How does a small protein get hold of a surface where oily side chains lie scattered among polar ones? This site, on a peptidyl-prolyl cis-trans isomerase from Bacteroidales, offered a loop phenylalanine and other hydrophobic groups to cover. It also held glutamines, asparagines and backbone groups that need hydrogen-bond partners once water is displaced.

The target: MPQVDNTYKLRNQEFLQEYAQKPGVKIMFNGVMYREISKGNGPKPSPKSFVTVHYVGKLINGKVFDQTQKGRPATFRLNELITGWITSLREMPCGSRWEIVIPYNLGYGSRPSGPIKAFSTLIFDITLLDVR

The starting minibinder, 94 residues long: GVVITFKPVLAKEKGIVVFFIFLDVPGLKEEEVKKLAEELIRQLKENLKKNGLPPFSDEEIEEIKEKMIPLLREAVELGWDIVPIAVIYKLPKQ

The two are predicted to dock like this:
Amino acid sequence: MPQVDNTYKLRNQEFLQEYAQKPGVKIMFNGVMYREISKGNGPKPSPKSFVTVHYVGKLINGKVFDQTQKGRPATFRLNELITGWITSLREMPCGSRWEIVIPYNLGYGSRPSGPIKAFSTLIFDITLLDVR
Amino acid sequence: GVVITFKPVLAKEKGIVVFFIFLDVPGLKEEEVKKLAEELIRQLKENLKKNGLPPFSDEEIEEIKEKMIPLLREAVELGWDIVPIAVIYKLPKQ
């Protein structure tokens, strides 16, 4: 089992501070941040919506921990996902592609979750294909 | 105990300072939320002064409180140990 590493926790927090400085980054009050790679003009999801997405999720070291395969998007009920997805996708017009950075408390928290170490900042590239 | 850490970040091209506030609040209780929000506002005001920045307007403070209190309540409900908050301060032109 991976050990909690205070240096790793600090590095994940520092990533948030560095990301906030990047051009085009928008910052939510709870610390979720995003950059609009492309804009959609469709409806925004509600928490009870089903969202169909392509996504790639990675850690601050660039390692991919989860992704959809090309041509095979995933459909989820939004309110069953991590809080960082719920709060970000509610602002996301259908058809958009965003890079979304999620502080660990709004992701998988202070405990390891599969390949995700405790205190991991999550970086998602999400394309929102459909909202129902 | 509660630990409050402020990390101001200048985003020069955006014309803003982002005040990241990292709250270590294990065991935060509902009855403590309003008092914590007021203490955060007090420390935020001190941080602005420390960085040589004009104060937020009363309207801006009220908007910050309106966002802060629900977030702290969510932390109570979900048992979060650490709560990040990002307060945006818009720099004056020049």

Every structure and binding effect described here was computed, not measured. Each candidate was made from, and compared with, the best design so far, which we'll call the incumbent.

## Candidate 1: positions 64, 85 and 86

The variant combining Ile64→Tyr, Ile85→Val and Ala86→Val was predicted to be strongly affinity-lowering. All three positions had met the target's Phe29: the isoleucines, in helix 2 and strand 3, through packing, and Ala86 through a backbone-to-backbone hydrogen bond. No reliable pose emerged afterward, and we cannot single out one mutation.

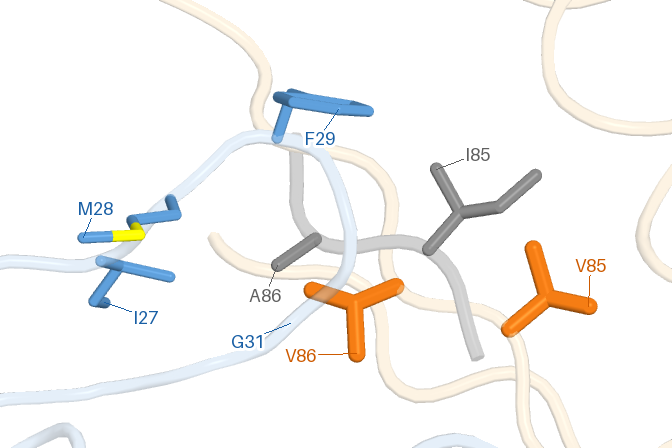
Ala86→Val and Ile85→Val near target Phe29, with old side chains gray, new ones orange and target residues blue. The close-ups each come from a single predicted structure, whose polar contacts are dashed; the text follows the consensus of the predictions, so the two can differ.

## Candidate 2: position 14

Checked in silico, Lys14→His looked like a major downgrade. This loop lysine had hydrogen-bonded to the backbone of target Lys22 and leaned on Val25. With histidine the binder's placement became uncertain, perhaps because the shorter, mostly neutral ring could not do that job.

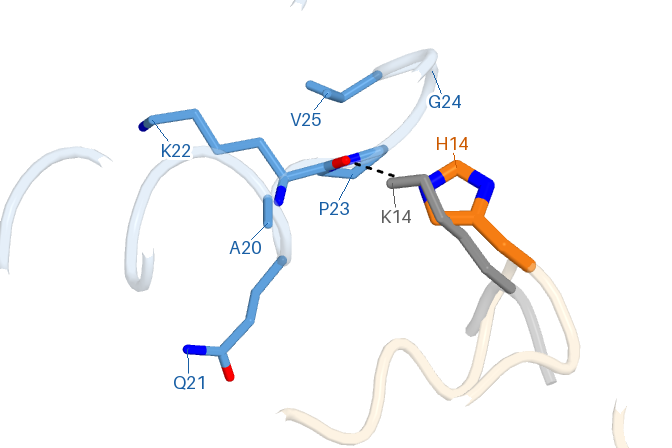
Lys14→His beside target residues Ala20 through Val25.

## Candidate 3: position 85

Binding-wise, the Ile85→Phe variant was predicted to be badly impaired. Isoleucine had rested against target Phe29, and although two aromatic rings can pair well, no trustworthy complex resulted. The larger side chain may have lacked room.

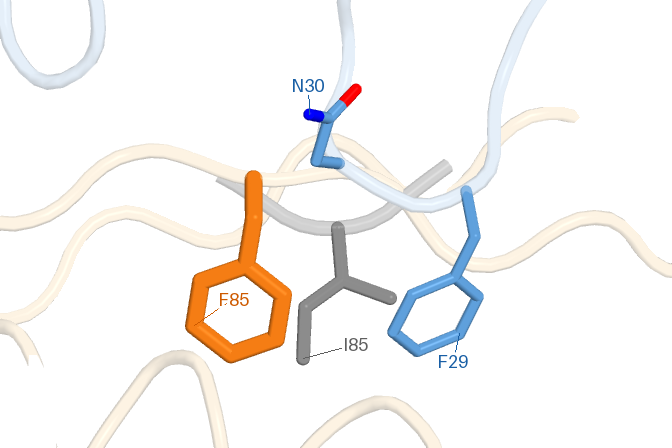
Ile85→Phe with target Phe29 and Asn30.

## Candidate 4: position 85

Where Ile85→Leu was made, predicted affinity fell sharply. Leucine has isoleucine's size, yet the pose against target Phe29 was no longer dependable. Alongside the phenylalanine result, this suggested that strand 3 needed isoleucine's particular shape, branched close to the backbone.

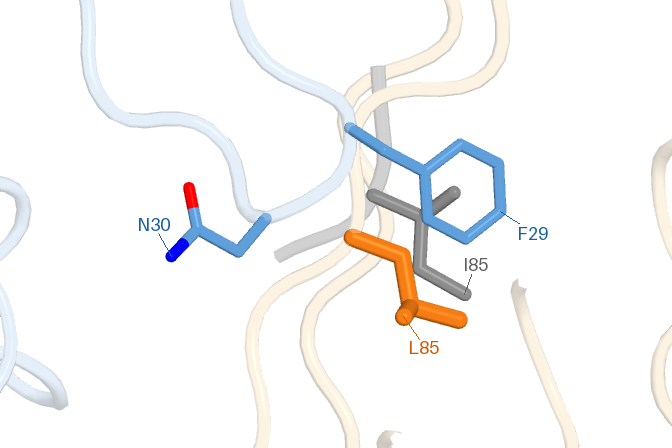
Ile85→Leu with target Phe29 and Asn30.

## Candidate 5: position 67

The bottom line on Lys67→Trp was much poorer predicted binding. From helix 2, lysine had lain against target Phe29, presumably using its hydrocarbon stem. Rigid, bulky tryptophan may have crowded that spot, though the model was too uncertain to show it.

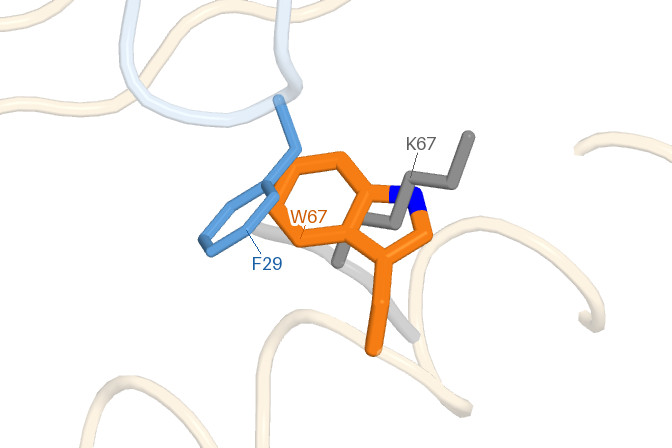
Lys67→Trp beside target Phe29.

## Candidate 6: position 22

Phe22→Ile was computed to lower affinity greatly. The ring in strand 2 had covered target Gln13, and without it no convincing pose was found. A flat aromatic face may suit that helix surface better than a short branched chain.

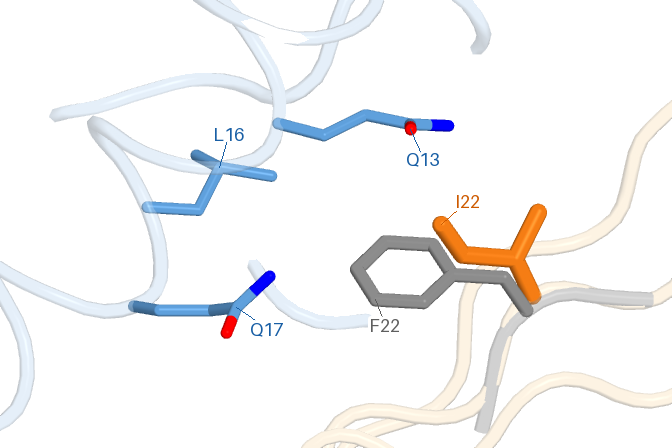
Phe22→Ile laid onto the earlier pose, with target Gln13, Leu16 and Gln17.

## Candidate 7: positions 25, 80 and 82

In silico, Val25→Ile, Trp80→Arg and Ile82→Ser together looked like a major upgrade, and this became the incumbent. Loop position 25 had no lasting target contact before or after. Loop position 80 traded packing against target Leu106 for a hydrogen bond to Thr83. In strand 3, position 82 gave up target Tyr104 but still hydrogen-bonded to Asn105. Polar groups may have suited this patch better, but no mutation was tested alone.

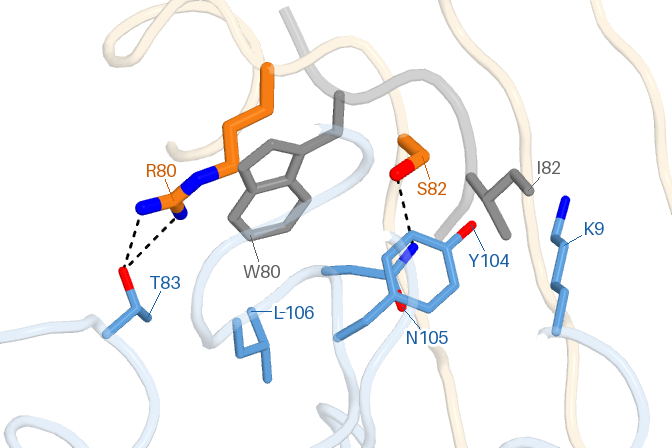
Trp80→Arg and Ile82→Ser with target Thr83, Tyr104, Asn105 and Leu106.

## Candidate 8: position 10

In modelled binding, the Leu10→Glu variant was improved, and it took over as incumbent. Both residues, in strand 1, merely grazed target Gln21, so the contacts did not explain the gain.

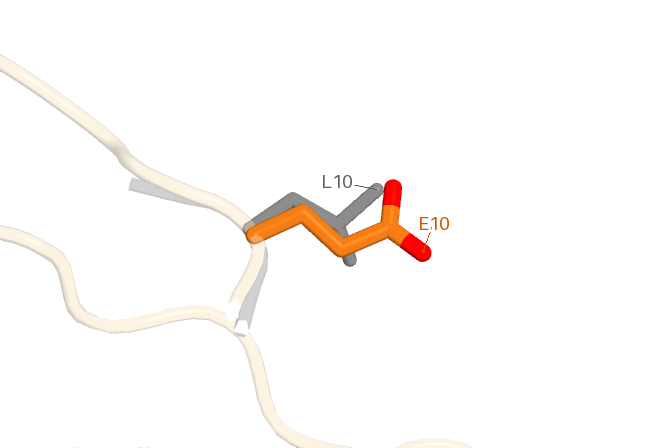
Leu10→Glu, with no target residue close enough to draw.

## Candidate 9: position 31

With Glu31→Ser, expected affinity was roughly preserved, and the incumbent stayed. Neither side chain engaged the target steadily from helix 1, so there was probably little to gain or lose.

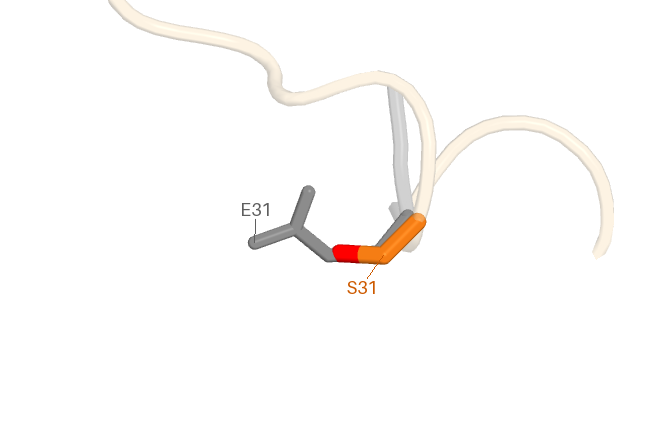
Glu31→Ser, with no target residue close enough to draw.

## Candidate 10: position 18

The verdict on Val18→Leu was far weaker predicted binding. Leucine still met target Ile27 from strand 2, but binder Phe20 lost target Gln17 and Ala20, and binder Ala11 lost target Gln21. The longer side chain may have propped the surfaces apart, keeping its own contact at its neighbours' expense.

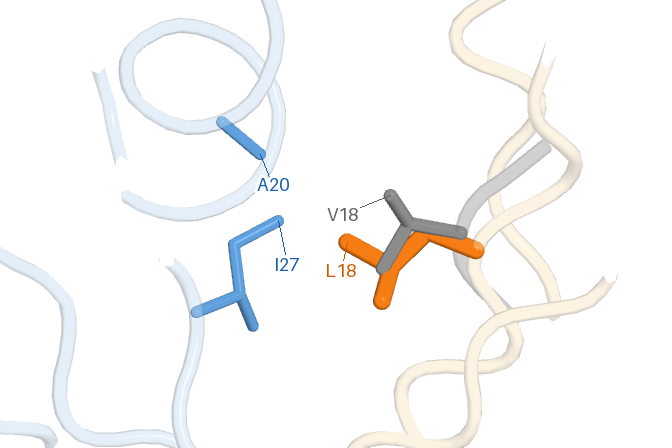
Val18→Leu with target Ala20 and Ile27.

## Candidate 11: position 22

Phe22→Tyr was predicted to be roughly affinity-preserving and was not kept. Packing against target Gln13 and Leu16 gave way to a hydrogen bond with Gln17. Meanwhile, binder Lys14 picked up target Gln21, and binder Phe20 lost target Leu16. The exchanges seemed to cancel, and tyrosine, unlike isoleucine, retained the ring.

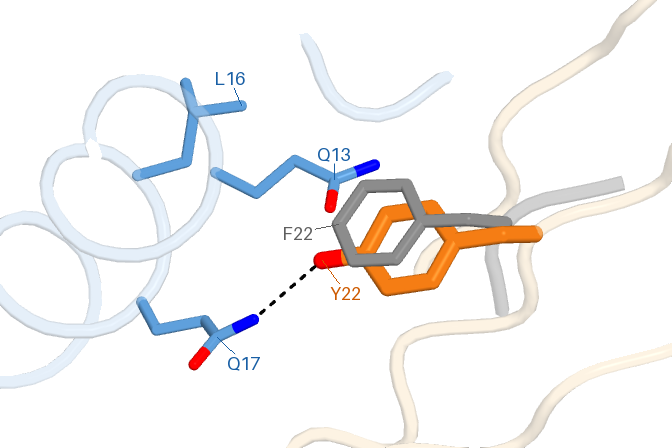
Phe22→Tyr with target Gln13, Leu16 and Gln17.

## Candidate 12: position 71

Checked computationally, Leu71→Lys looked like a severe downgrade. Leucine in helix 2 had touched target Phe29 and Asn30; lysine kept only Phe29, and the binder shifted. Its Val18 and Phe20 found new contacts, but its Val9 and Ala11 lost their packing on the target helix. A charge was plausibly unwelcome at this point in the hydrophobic cluster.

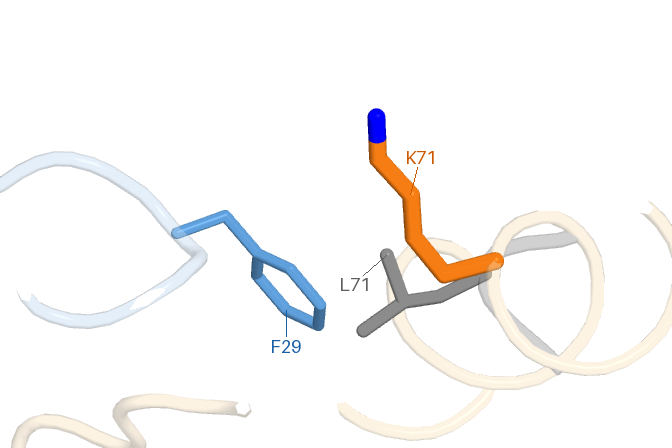
Leu71→Lys beside target Phe29, with the old binder laid onto the new pose.

## Candidate 13: position 14

As for binding, the Lys14→Trp variant was modelled as heavily impaired. In the incumbent, lysine hydrogen-bonded to the backbone of target Ala20, Lys22 and Val25, whereas tryptophan held no stable contact. As with histidine, a ring apparently could not replace a flexible, charged donor among backbone carbonyls.

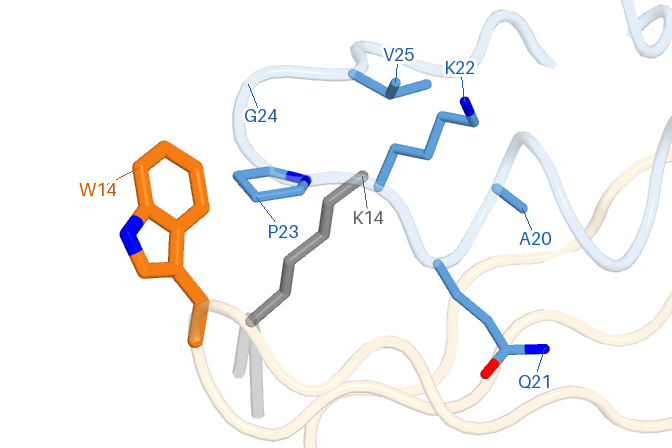
Lys14→Trp beside target residues Ala20 through Val25.

## Candidate 14: positions 68, 74 and 81

Where Met68→Val, Glu74→Leu and Asp81→Glu were made, computed affinity dropped steeply. In helix 2, Met68 had pressed on target Phe29 and Glu74 had skimmed target Thr83, while loop residue Asp81 had no regular partner. The variant could not be placed reliably. Shortening the methionine was a reasonable suspect, but it was never tested separately.

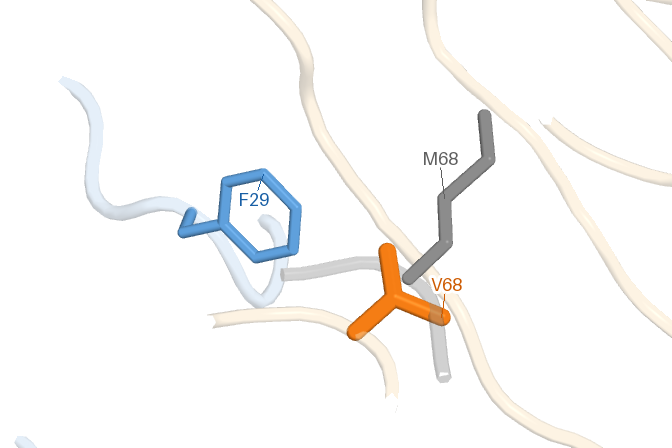
Met68→Val beside target Phe29.

## Candidate 15: position 9

The upshot of Val9→Asp was poorer predicted binding. Valine in strand 1 had nestled against target Gln17 and Gln21, and aspartate held neither. Binder Thr5 and Val18 gained hydrogen bonds to Gln17, but binder Lys14 lost those to target Ala20 and Lys22. Those glutamines, though polar, seemed to favor a nonpolar neighbour here.

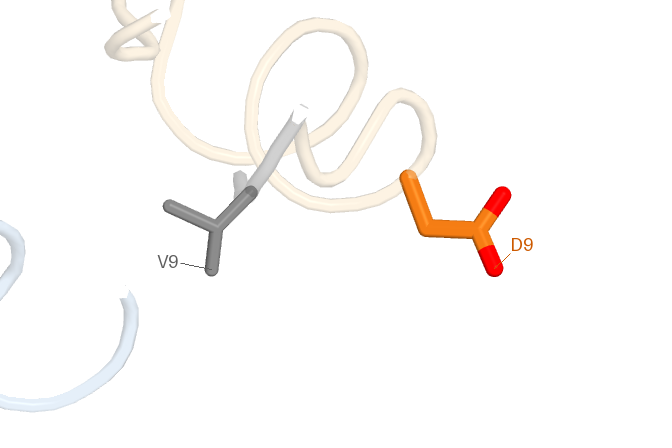
Val9→Asp, with the old binder laid onto the new pose and no target residue close enough to draw.

## Candidate 16: position 7

Lys7→Asn came out as strongly affinity-lowering in the prediction. Lysine had stretched from strand 1 to lie against target Gln17. Asparagine may have been too short, but without a credible pose that remained a guess.

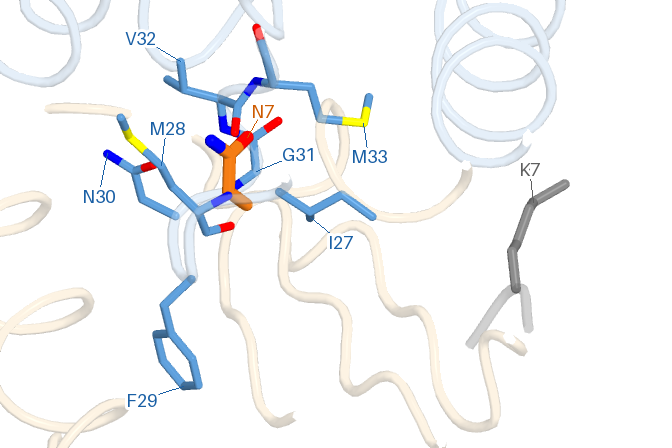
Lys7→Asn laid onto the earlier pose, with target residues Ile27 through Met33.

## Candidate 17: positions 78, 83 and 84

Tested in silico, Leu78→Val, Val83→Thr and Pro84→Ala looked like a large downgrade. Position 78, in helix 2, lost its faint touch on target Thr83. In strand 3, the new threonine and the alanine backbone both hydrogen-bonded to target Asn105, but binder Ser82 lost its own bond there. Proline's packing against target Pro103, Asn105 and Leu106 also vanished. The new bonds may not have repaid those losses, though the mutations' effects could not be separated.

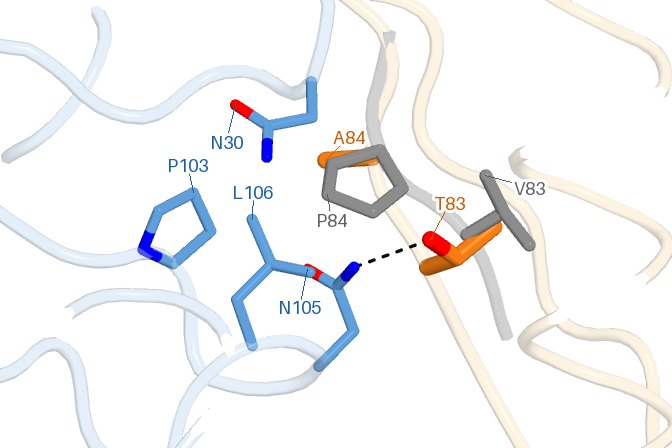
Pro84→Ala and Val83→Thr with target Asn30, Pro103, Asn105 and Leu106.

## Candidate 18: position 84

Binding-wise, the Pro84→Ile variant was predicted to be improved, and it became the incumbent. Isoleucine kept target Pro103 and Asn105, released Leu106, and reached Leu16 and Tyr104. Elsewhere, binder Glu13 met target Pro23 and binder Asp81 hydrogen-bonded to target Ser110, while binder Ala11, Lys14 and Phe22 gave up some contact. A larger, strand-friendly hydrophobic residue probably filled this space better.

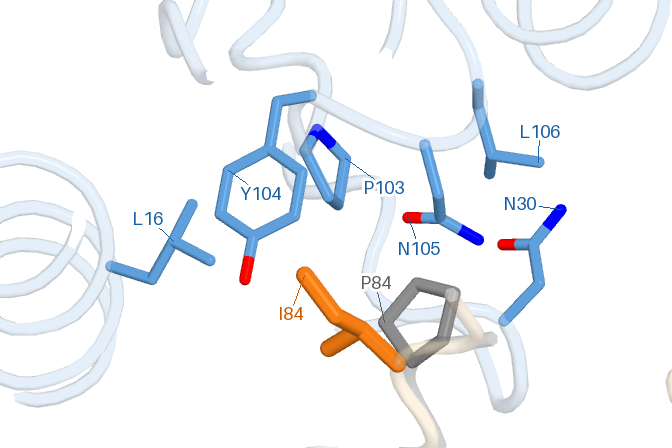
Pro84→Ile with target Leu16, Pro103, Tyr104, Asn105 and Leu106.

## What the target asked of a binder

That last candidate was the best overall, with a confidently modelled interface and far better predicted binding than the start. It carried Leu10→Glu, Val25→Ile, Trp80→Arg, Ile82→Ser and Pro84→Ile.

Its sequence: GVVITFKPVEAKEKGIVVFFIFLDIPGLKEEEVKKLAEELIRQLKENLKKNGLPPFSDEEIEEIKEKMIPLLREAVELGRDSVIIAVIYKLPKQ

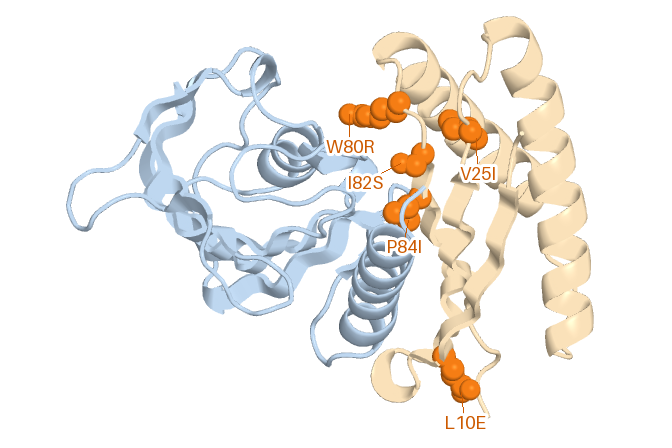
The final complex, with the target pale blue, the binder pale orange and side chains that differ from the start as orange spheres.

So what should we take away? The predictions favored a close-fitting cradle for target Phe29, built from binder Ile64, Lys67, Met68, Leu71, Ile85 and Val87, with a backbone hydrogen bond from Ala86. Along the target helix, they favored long Lys7, small nonpolar Val9 and Val18, the ring of Phe20, and either phenylalanine or tyrosine at 22, with Lys14 donating hydrogen bonds to the target backbone. Around target Pro103 to Asn105, they favored hydrophobic isoleucine at binder position 84 and, as part of a joint change, polar residues at 80 and 82. Glutamate was preferred at 10, for no evident reason.

They argued against bulky rings at binder positions 14, 67 and 85, aspartate at 9, lysine at 71, asparagine at 7 and isoleucine at 22. Even leucine at 18 or 85 was costly in the models, suggesting that this target cared about a side chain's shape as well as its oiliness.